# Fitting a minibinder to a strand and a helix of a phage protein

This site on a phage protein poses a mixed chemical problem. An exposed strand edge offers backbone hydrogen bonds, while the helix beside it intersperses greasy side chains with charged ones. A binder has to cover the nonpolar surface without leaving polar groups buried and unpaired. All structures and outcomes here were predicted computationally, and none was tested experimentally.

Target sequence: MINMSKETIRRQFSNAIEIMATTKEWWNFPKSFNTNKEFKIKSFKNDTLAFEVREGSRNLGSFVVFTCIDFDYDKLEGTSTQYMINYFAKKVVRDMFSFYRLQSKI

Starting 77-residue minibinder: QLSKDERLLKKSKNGNGILVQFNDEKDTVAIMGKEDSPEMEELFELGRKYKETKDPEEKEKIRKEIIELAKKIAEKN

Each step mutated the binder and was compared with the reference, the best design up to that point. Initially, the binder's third strand paired with target Val64 and Phe66, its second strand faced target Phe99, and its first helix lay over target Phe66.

## The second strand and first helix

Step 1 combined G17A and L19I. Gly17 had grazed target Gln103, and Leu19 had rested on target Phe99 and Leu102. The pair was predicted to strengthen binding and became the reference. Both new side chains packed against Gln103, so fuller coverage of the target helix probably helped, though their shares could not be separated.

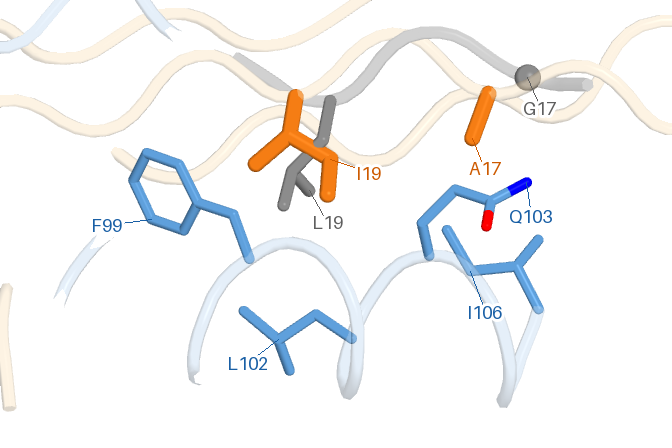
G17A and L19I near target Phe99, Leu102 and Gln103, with old side chains in gray, new ones in orange and target residues in blue. Each close-up shows one of several predicted models, with close polar atoms joined by dashes; some don't hold up in repeat predictions, and the text doesn't count them.

Step 2 made F44K, R48E, E52N and K71L. Phe44 had covered target Thr48, Val64 and Phe66, while Arg48 had touched Phe66 and hydrogen-bonded to target Asn46 and Thr48. The other two had no stable contacts. Predicted binding was far weaker, and no reliable pose emerged. A charge on the nonpolar patch, or a glutamate near target Asp47, may have contributed.

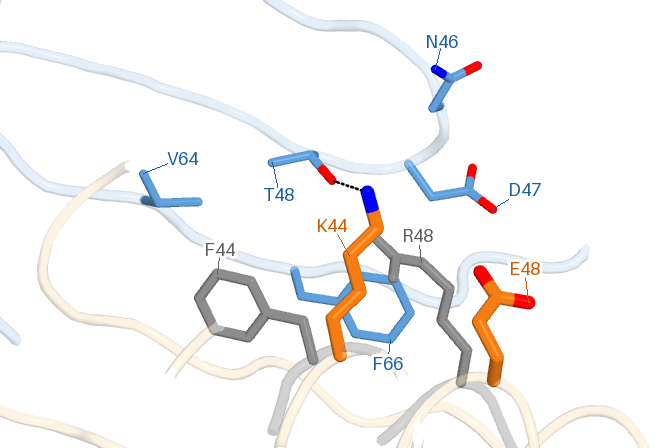
F44K and R48E beside target Asn46, Asp47, Thr48, Val64 and Phe66.

Step 3 tried K34R and F44W, replacing a lysine that skimmed target Ser62 and Val64, along with the same phenylalanine. The variant ranked level with the reference, which stayed. Arg34 reached target Phe63, but Trp44 kept only Val64 and Phe66, and binder Ile31 lost Phe66. Gains and losses may have cancelled.

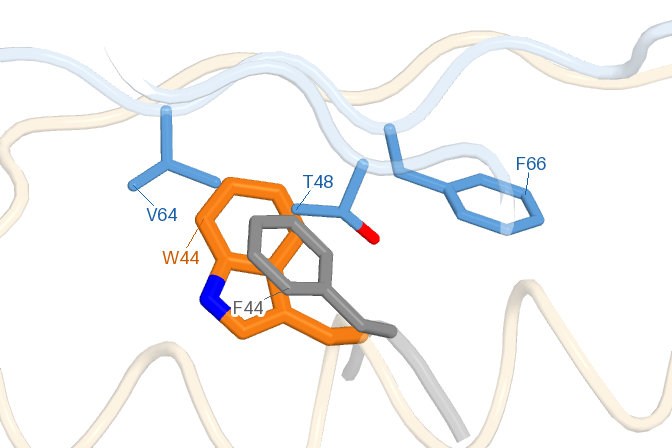
F44W against target Thr48, Val64 and Phe66.

In step 4, F44A alone removed the ring covering target Thr48, Val64 and Phe66. Predicted binding was essentially unchanged, and the reference was retained. Ala44 still touched Phe66, and binder Met40 took up contact with Val64, which may explain why the ring was dispensable.

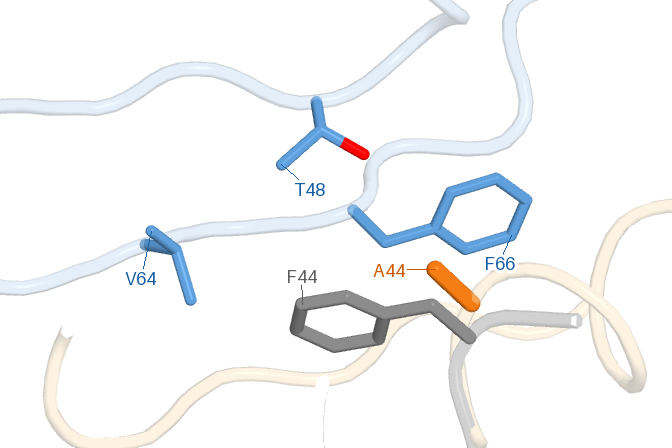
F44A beside target Thr48, Val64 and Phe66.

## The paired strands and their neighbors

Step 5 introduced Q21I, G33L, K34D and E35R. Gln21 had touched target Phe99, Gly33 had paired with the backbone of target Val64, Lys34 had made only glancing contacts, and Glu35 had formed a salt bridge with target Lys42. The variant scored below the reference. It docked differently, with position 21 now pairing with target Phe66 and Cys68, and positions 33 to 35 largely detached. Crowding at 33 or charge reversal at 35 could have disfavored the original alignment.

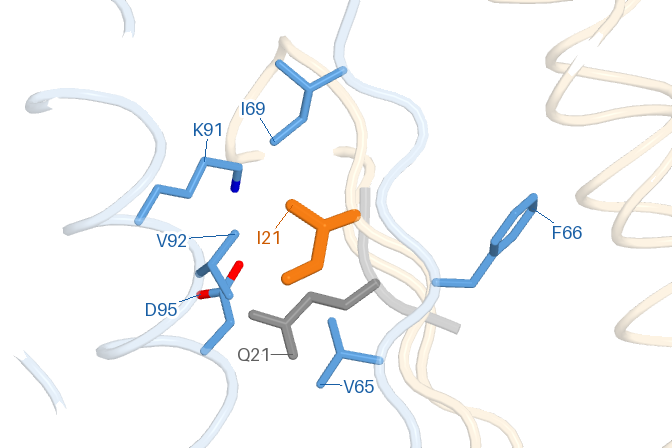
Q21I near target Phe66, Ile69, Val92 and Asp95, with the old binder laid onto the new pose.

Step 6 joined K10L, Q21E and A30N with F44A. Lys10 had no regular partner, Gln21 and Ala30 had touched target Phe99, and Phe44 had covered the target strand. This design was predicted to bind more tightly, and all four mutations were carried forward. Asn30 hydrogen-bonded to target Asp95 and the backbone of target Cys68, while Glu21 stayed on Phe99 and Leu10 made no steady contact. Bridging polar groups with an amide was a plausible source of the gain, but A30N was not tested alone.

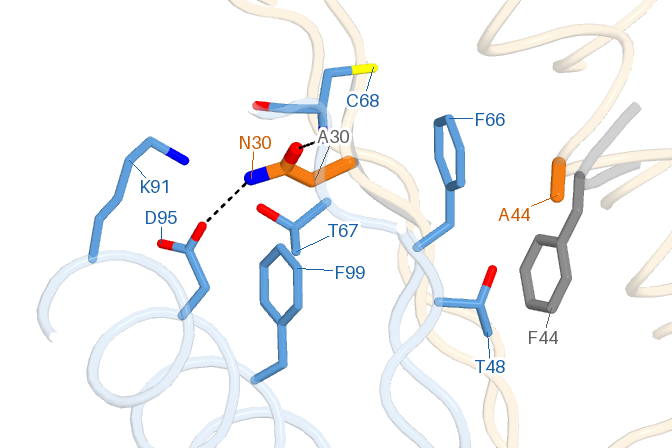
A30N and F44A with target Phe66, Thr67, Cys68, Asp95 and Phe99.

Step 7 paired E25G, at a loop position without lasting contacts, with N30I, which removed that bridging amide. The variant scored about the same and was not adopted. The pose shifted, placing Ile30 on target Ile69 and Val92 and giving binder Arg7 a salt bridge with target Asp95. These contacts may have compensated for the lost hydrogen bonds.

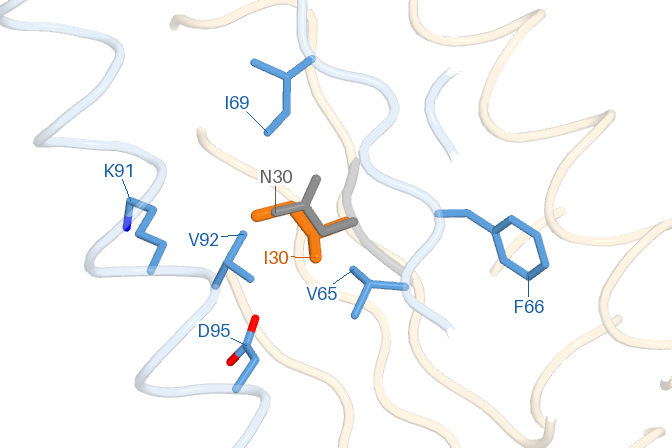
N30I near target Ile69, Val92 and Asp95, with the old binder laid onto the new pose.

Step 8 made N30D and K34Q. Asn30 had linked target Cys68 and Asp95, and Lys34 had packed and paired with target Phe63. The mutations were predicted to weaken binding. Asp30 kept the bond to Cys68 but lost Asp95, probably because carboxylates repel each other. Gln34 also lost its backbone bond, so the cost may have been shared.

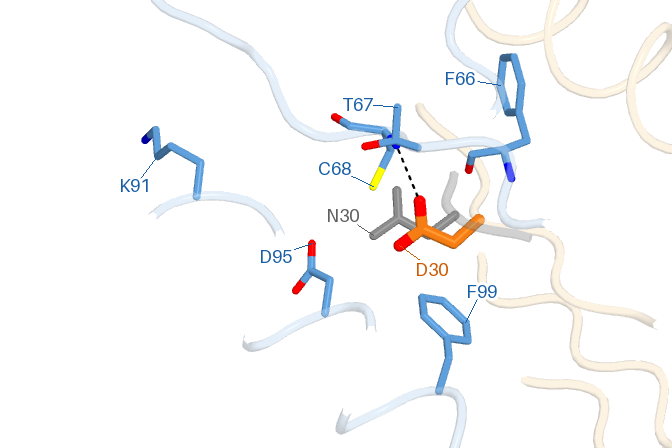
N30D beside target Thr67, Cys68, Asp95 and Phe99.

Step 9 tested K11A and M32Q. Lys11 had held target Ile106, and Met32 had nestled among target Phe63, Val65, Phe99, Tyr100 and Gln103. The variant ranked far lower and could not be docked with confidence. Burying a polar amide in that largely hydrophobic pocket was a likely cost, alongside losing the lysine's contacts.

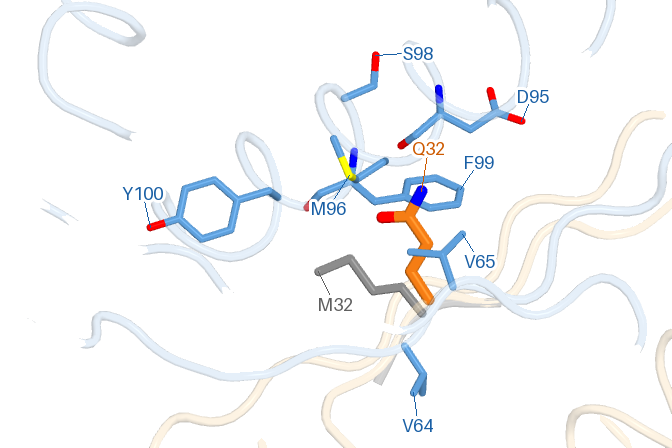
M32Q near target Val65, Met96, Phe99 and Tyr100, with the variant laid onto the earlier pose.

Step 10 was V29D, at a residue that only brushed target Phe66 and Cys68. Predicted binding was much weaker, with no dependable pose. Such light contacts did not explain the loss. Aspartate is a poor strand former and costly to bury, so it may have disturbed the binder's own pairing strand.

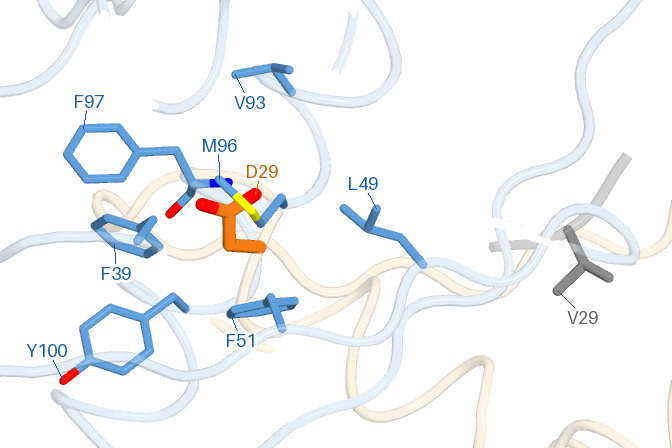
V29D with target Phe39, Leu49, Phe51 and Met96, the variant laid onto the earlier pose.

Step 11 combined R7F, G33L, G47M and R48I. Arg7 had touched target Leu102, Gly33 had paired with target Val64, Gly47 had skimmed target Phe66 and Cys68, and Arg48 had bonded to target Asn46 while touching Phe66. The design scored far below the reference, and its placement was uncertain. Bulk at either glycine might have pushed the proteins apart, although no single cause was isolated.

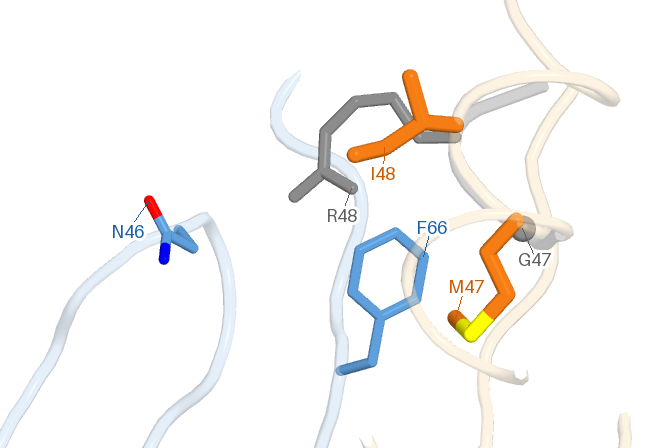
G47M and R48I near target Asn46 and Phe66, with the variant laid onto the earlier pose.

## The sheet against the target helix, and the flanking contacts

Step 12, I19L, restored the original residue where isoleucine had touched target Phe99, Leu102 and Gln103. It was predicted to strengthen binding greatly and became the reference. The binder shifted, seating Leu19 on target Asp95 and Phe99. Binder Arg7 gained a salt bridge to Asp95 and a hydrogen bond to target Ser98, which binder Leu9 also reached. Leucine branches farther from the backbone than isoleucine, which perhaps let the sheet settle better on the helix.

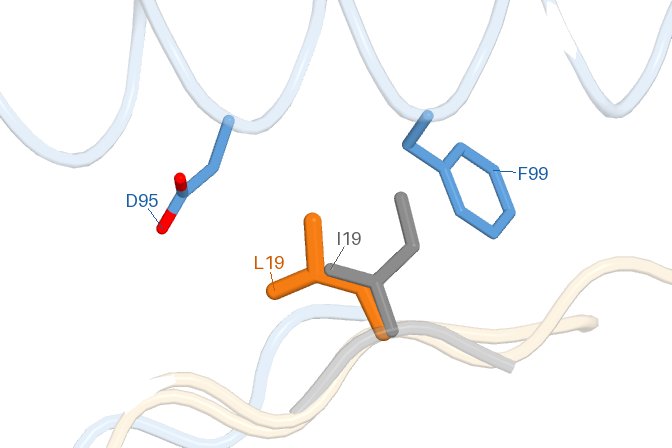
I19L against target Asp95 and Phe99, with the old binder laid onto the new pose.

Step 13 made R7K and E52N. Arg7 had engaged target Asp95 and Ser98, whereas Glu52 had no consistent partner. The variant was predicted to bind much more weakly. Neither new residue held the target, and binder Leu9 and Lys11 lost contacts along the target helix. The first strand seemed to have loosened, but the contacts did not reveal which mutation was responsible.

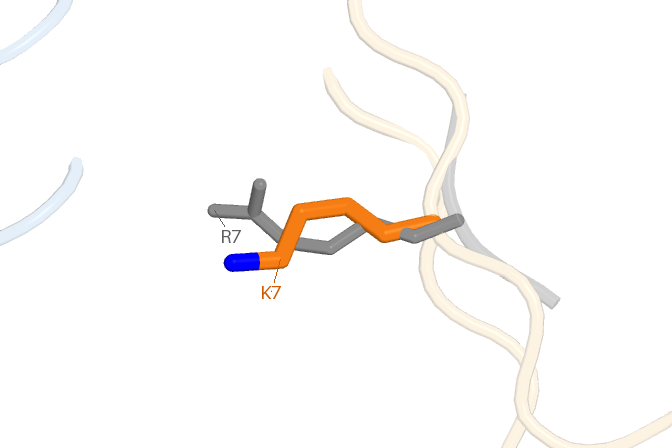
R7K, with the old binder laid onto the new pose and no target residue close enough to draw.

Step 14 introduced K26V, G33V, E35L and K51V. Lys26 had lain on target Met84, Tyr87 and Phe88, Gly33 had paired with target Val64, Glu35 had bridged to target Lys42, and Lys51 had touched target Cys68. This set ranked much lower. Val26 and Val51 found nearby packing and Val33 kept its backbone bond, but Leu35 nearly let go. The extra hydrophobic groups apparently could not repay the polar contacts lost there and at binder Lys11.

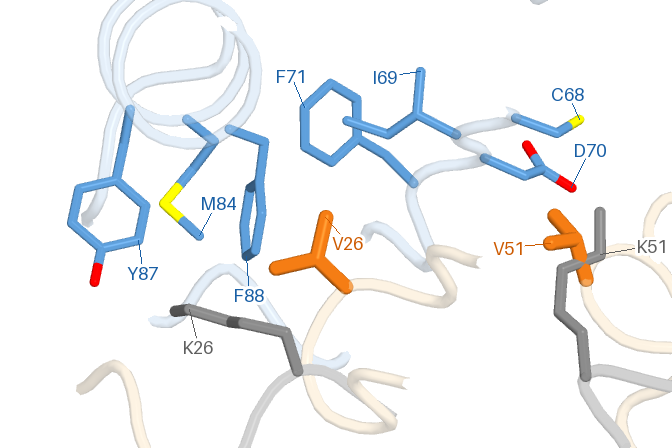
K26V and K51V among target Cys68, Asp70, Phe71, Tyr87 and Phe88.

Step 15 was A17N. Ala17 had fitted against target Phe99, Leu102 and Gln103, with a backbone hydrogen bond to the last. Predicted binding fell sharply. Asn17 scarcely reached Gln103, and binder Leu9 and Lys11 lost helix contacts, suggesting that a larger polar group did not fit this snug spot.

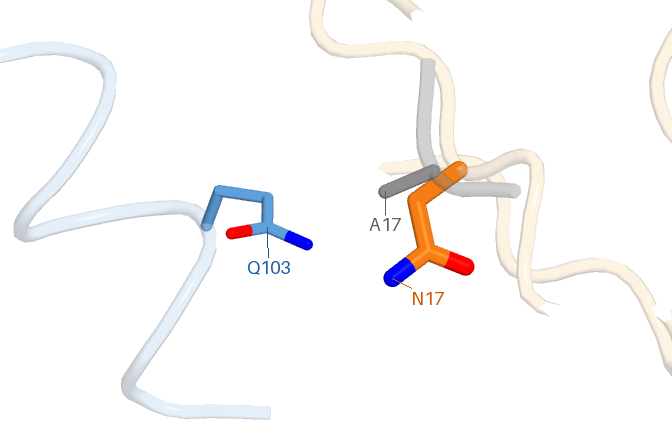
A17N near target Gln103, with the old binder laid onto the new pose.

Step 16 paired E35D with A44P. Glu35 had bridged to target Lys42 and lain along target Ser62 to Val64, while Ala44 had touched target Phe66. The pair scored well below the reference, by a large margin. The shorter Asp35 kept its strand contacts but lost Lys42, and binder Arg7 released target Asp95 and Ser98. Pro44 still met Phe66 but may have distorted the binder's helix.

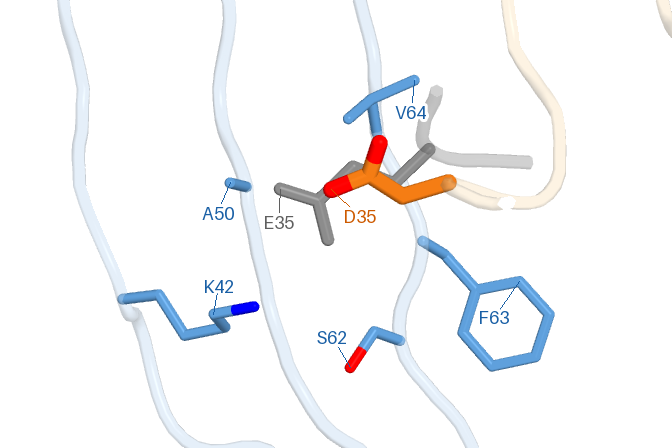
E35D beside target Lys42, Ser62, Phe63 and Val64.

Step 17 combined R7K with Y50F. Arg7 had bonded to target Asp95 and Ser98, and Tyr50 had no steady target contact. The design ranked higher and became the reference. Lys7 preserved both interactions, and Phe50 remained off the target, so the contacts did not explain the gain. Lysine was evidently workable here, suggesting that the loss in step 13 involved E52N or that particular combination.

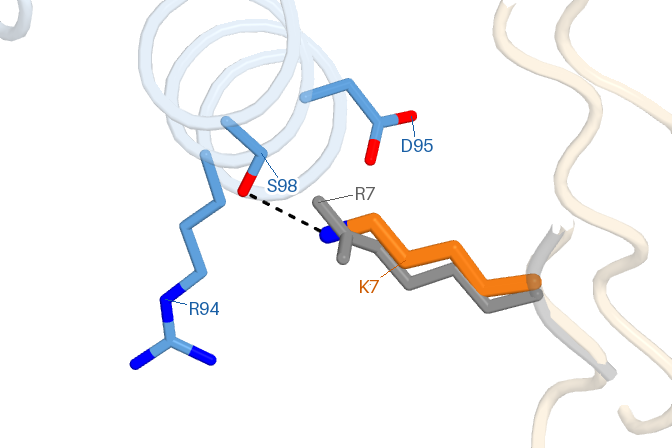
R7K beside target Arg94, Asp95 and Ser98.

Step 18, L19K, replaced the leucine seated on target Asp95 and Phe99. It was predicted to weaken binding severely. Lys19 touched Phe99 but made no salt bridge with Asp95, and binder Lys7 lost its bonds to Asp95 and Ser98. The position probably needed nonpolar packing despite the nearby acid.

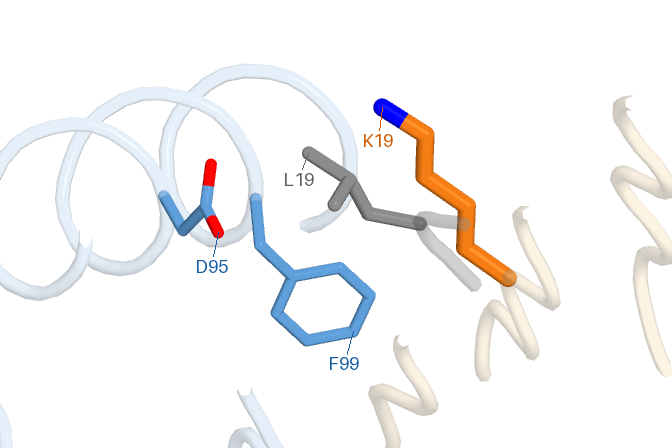
L19K near target Asp95 and Phe99.

Step 19 tried G15D and L19F. The backbone of Gly15 had bonded to target Gln103, and Leu19 had packed on target Asp95 and Phe99. Predicted binding was far weaker, and no convincing pose was found. The ring may have been too bulky, or position 15 may have needed glycine's backbone freedom.

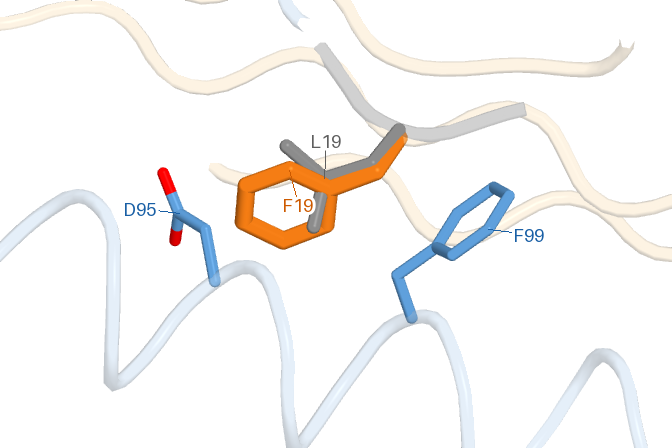
G15D was accompanied by L19F, shown near target Asp95 and Phe99 with the variant laid onto the earlier pose.

## The complete interface

The best design came from step 17. It carried R7K, K10L, G17A, Q21E, A30N, F44A and Y50F, ranked far above the start, and had a confidently predicted interface.

Final sequence: QLSKDEKLLLKSKNGNAILVEFNDEKDTVNIMGKEDSPEMEELAELGRKFKETKDPEEKEKIRKEIIELAKKIAEKN

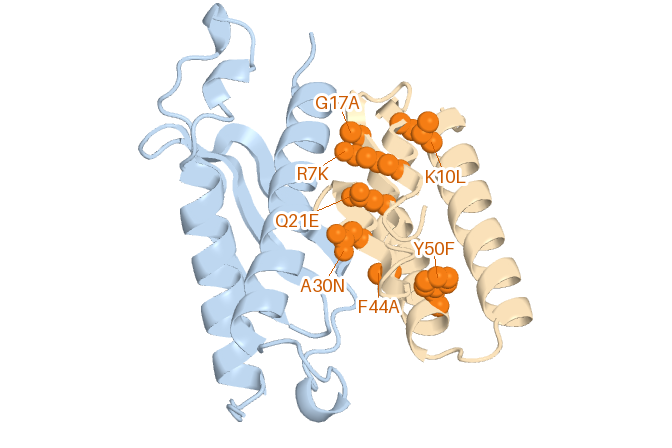
The final complex, with the target in pale blue, the binder in pale orange and side chains that differ from the start as orange spheres.

The predictions favored a binder that paired with the target strand and fitted closely against the adjacent helix. Binder Ile31, Gly33 and Glu35 supplied backbone bonds to target Phe66, Val64 and Ser62, while binder Met32 filled the pocket around target Val65, Met96 and Phe99. Against the helix, single mutations gave the clearest preferences: leucine over isoleucine or lysine at binder position 19, and small, nonpolar alanine over asparagine at 17.

Around this core, the favored designs had lysine or arginine at binder position 7 for target Asp95 and Ser98, Lys11 for the backbone at the helix end, and the long acid Glu35 for target Lys42. Binder Arg48 bonded to target Asn46. Binder position 30 accepted asparagine or, with a shifted pose, isoleucine, and alanine sufficed at 44.

The predictions argued against aspartate at binder position 29, charge at 19 and polar bulk at 17. Less certainly, because these came with other mutations, they disfavored a polar residue at 32, an acid at 30, proline at 44, and replacing Gly15, Gly33 or Glu35.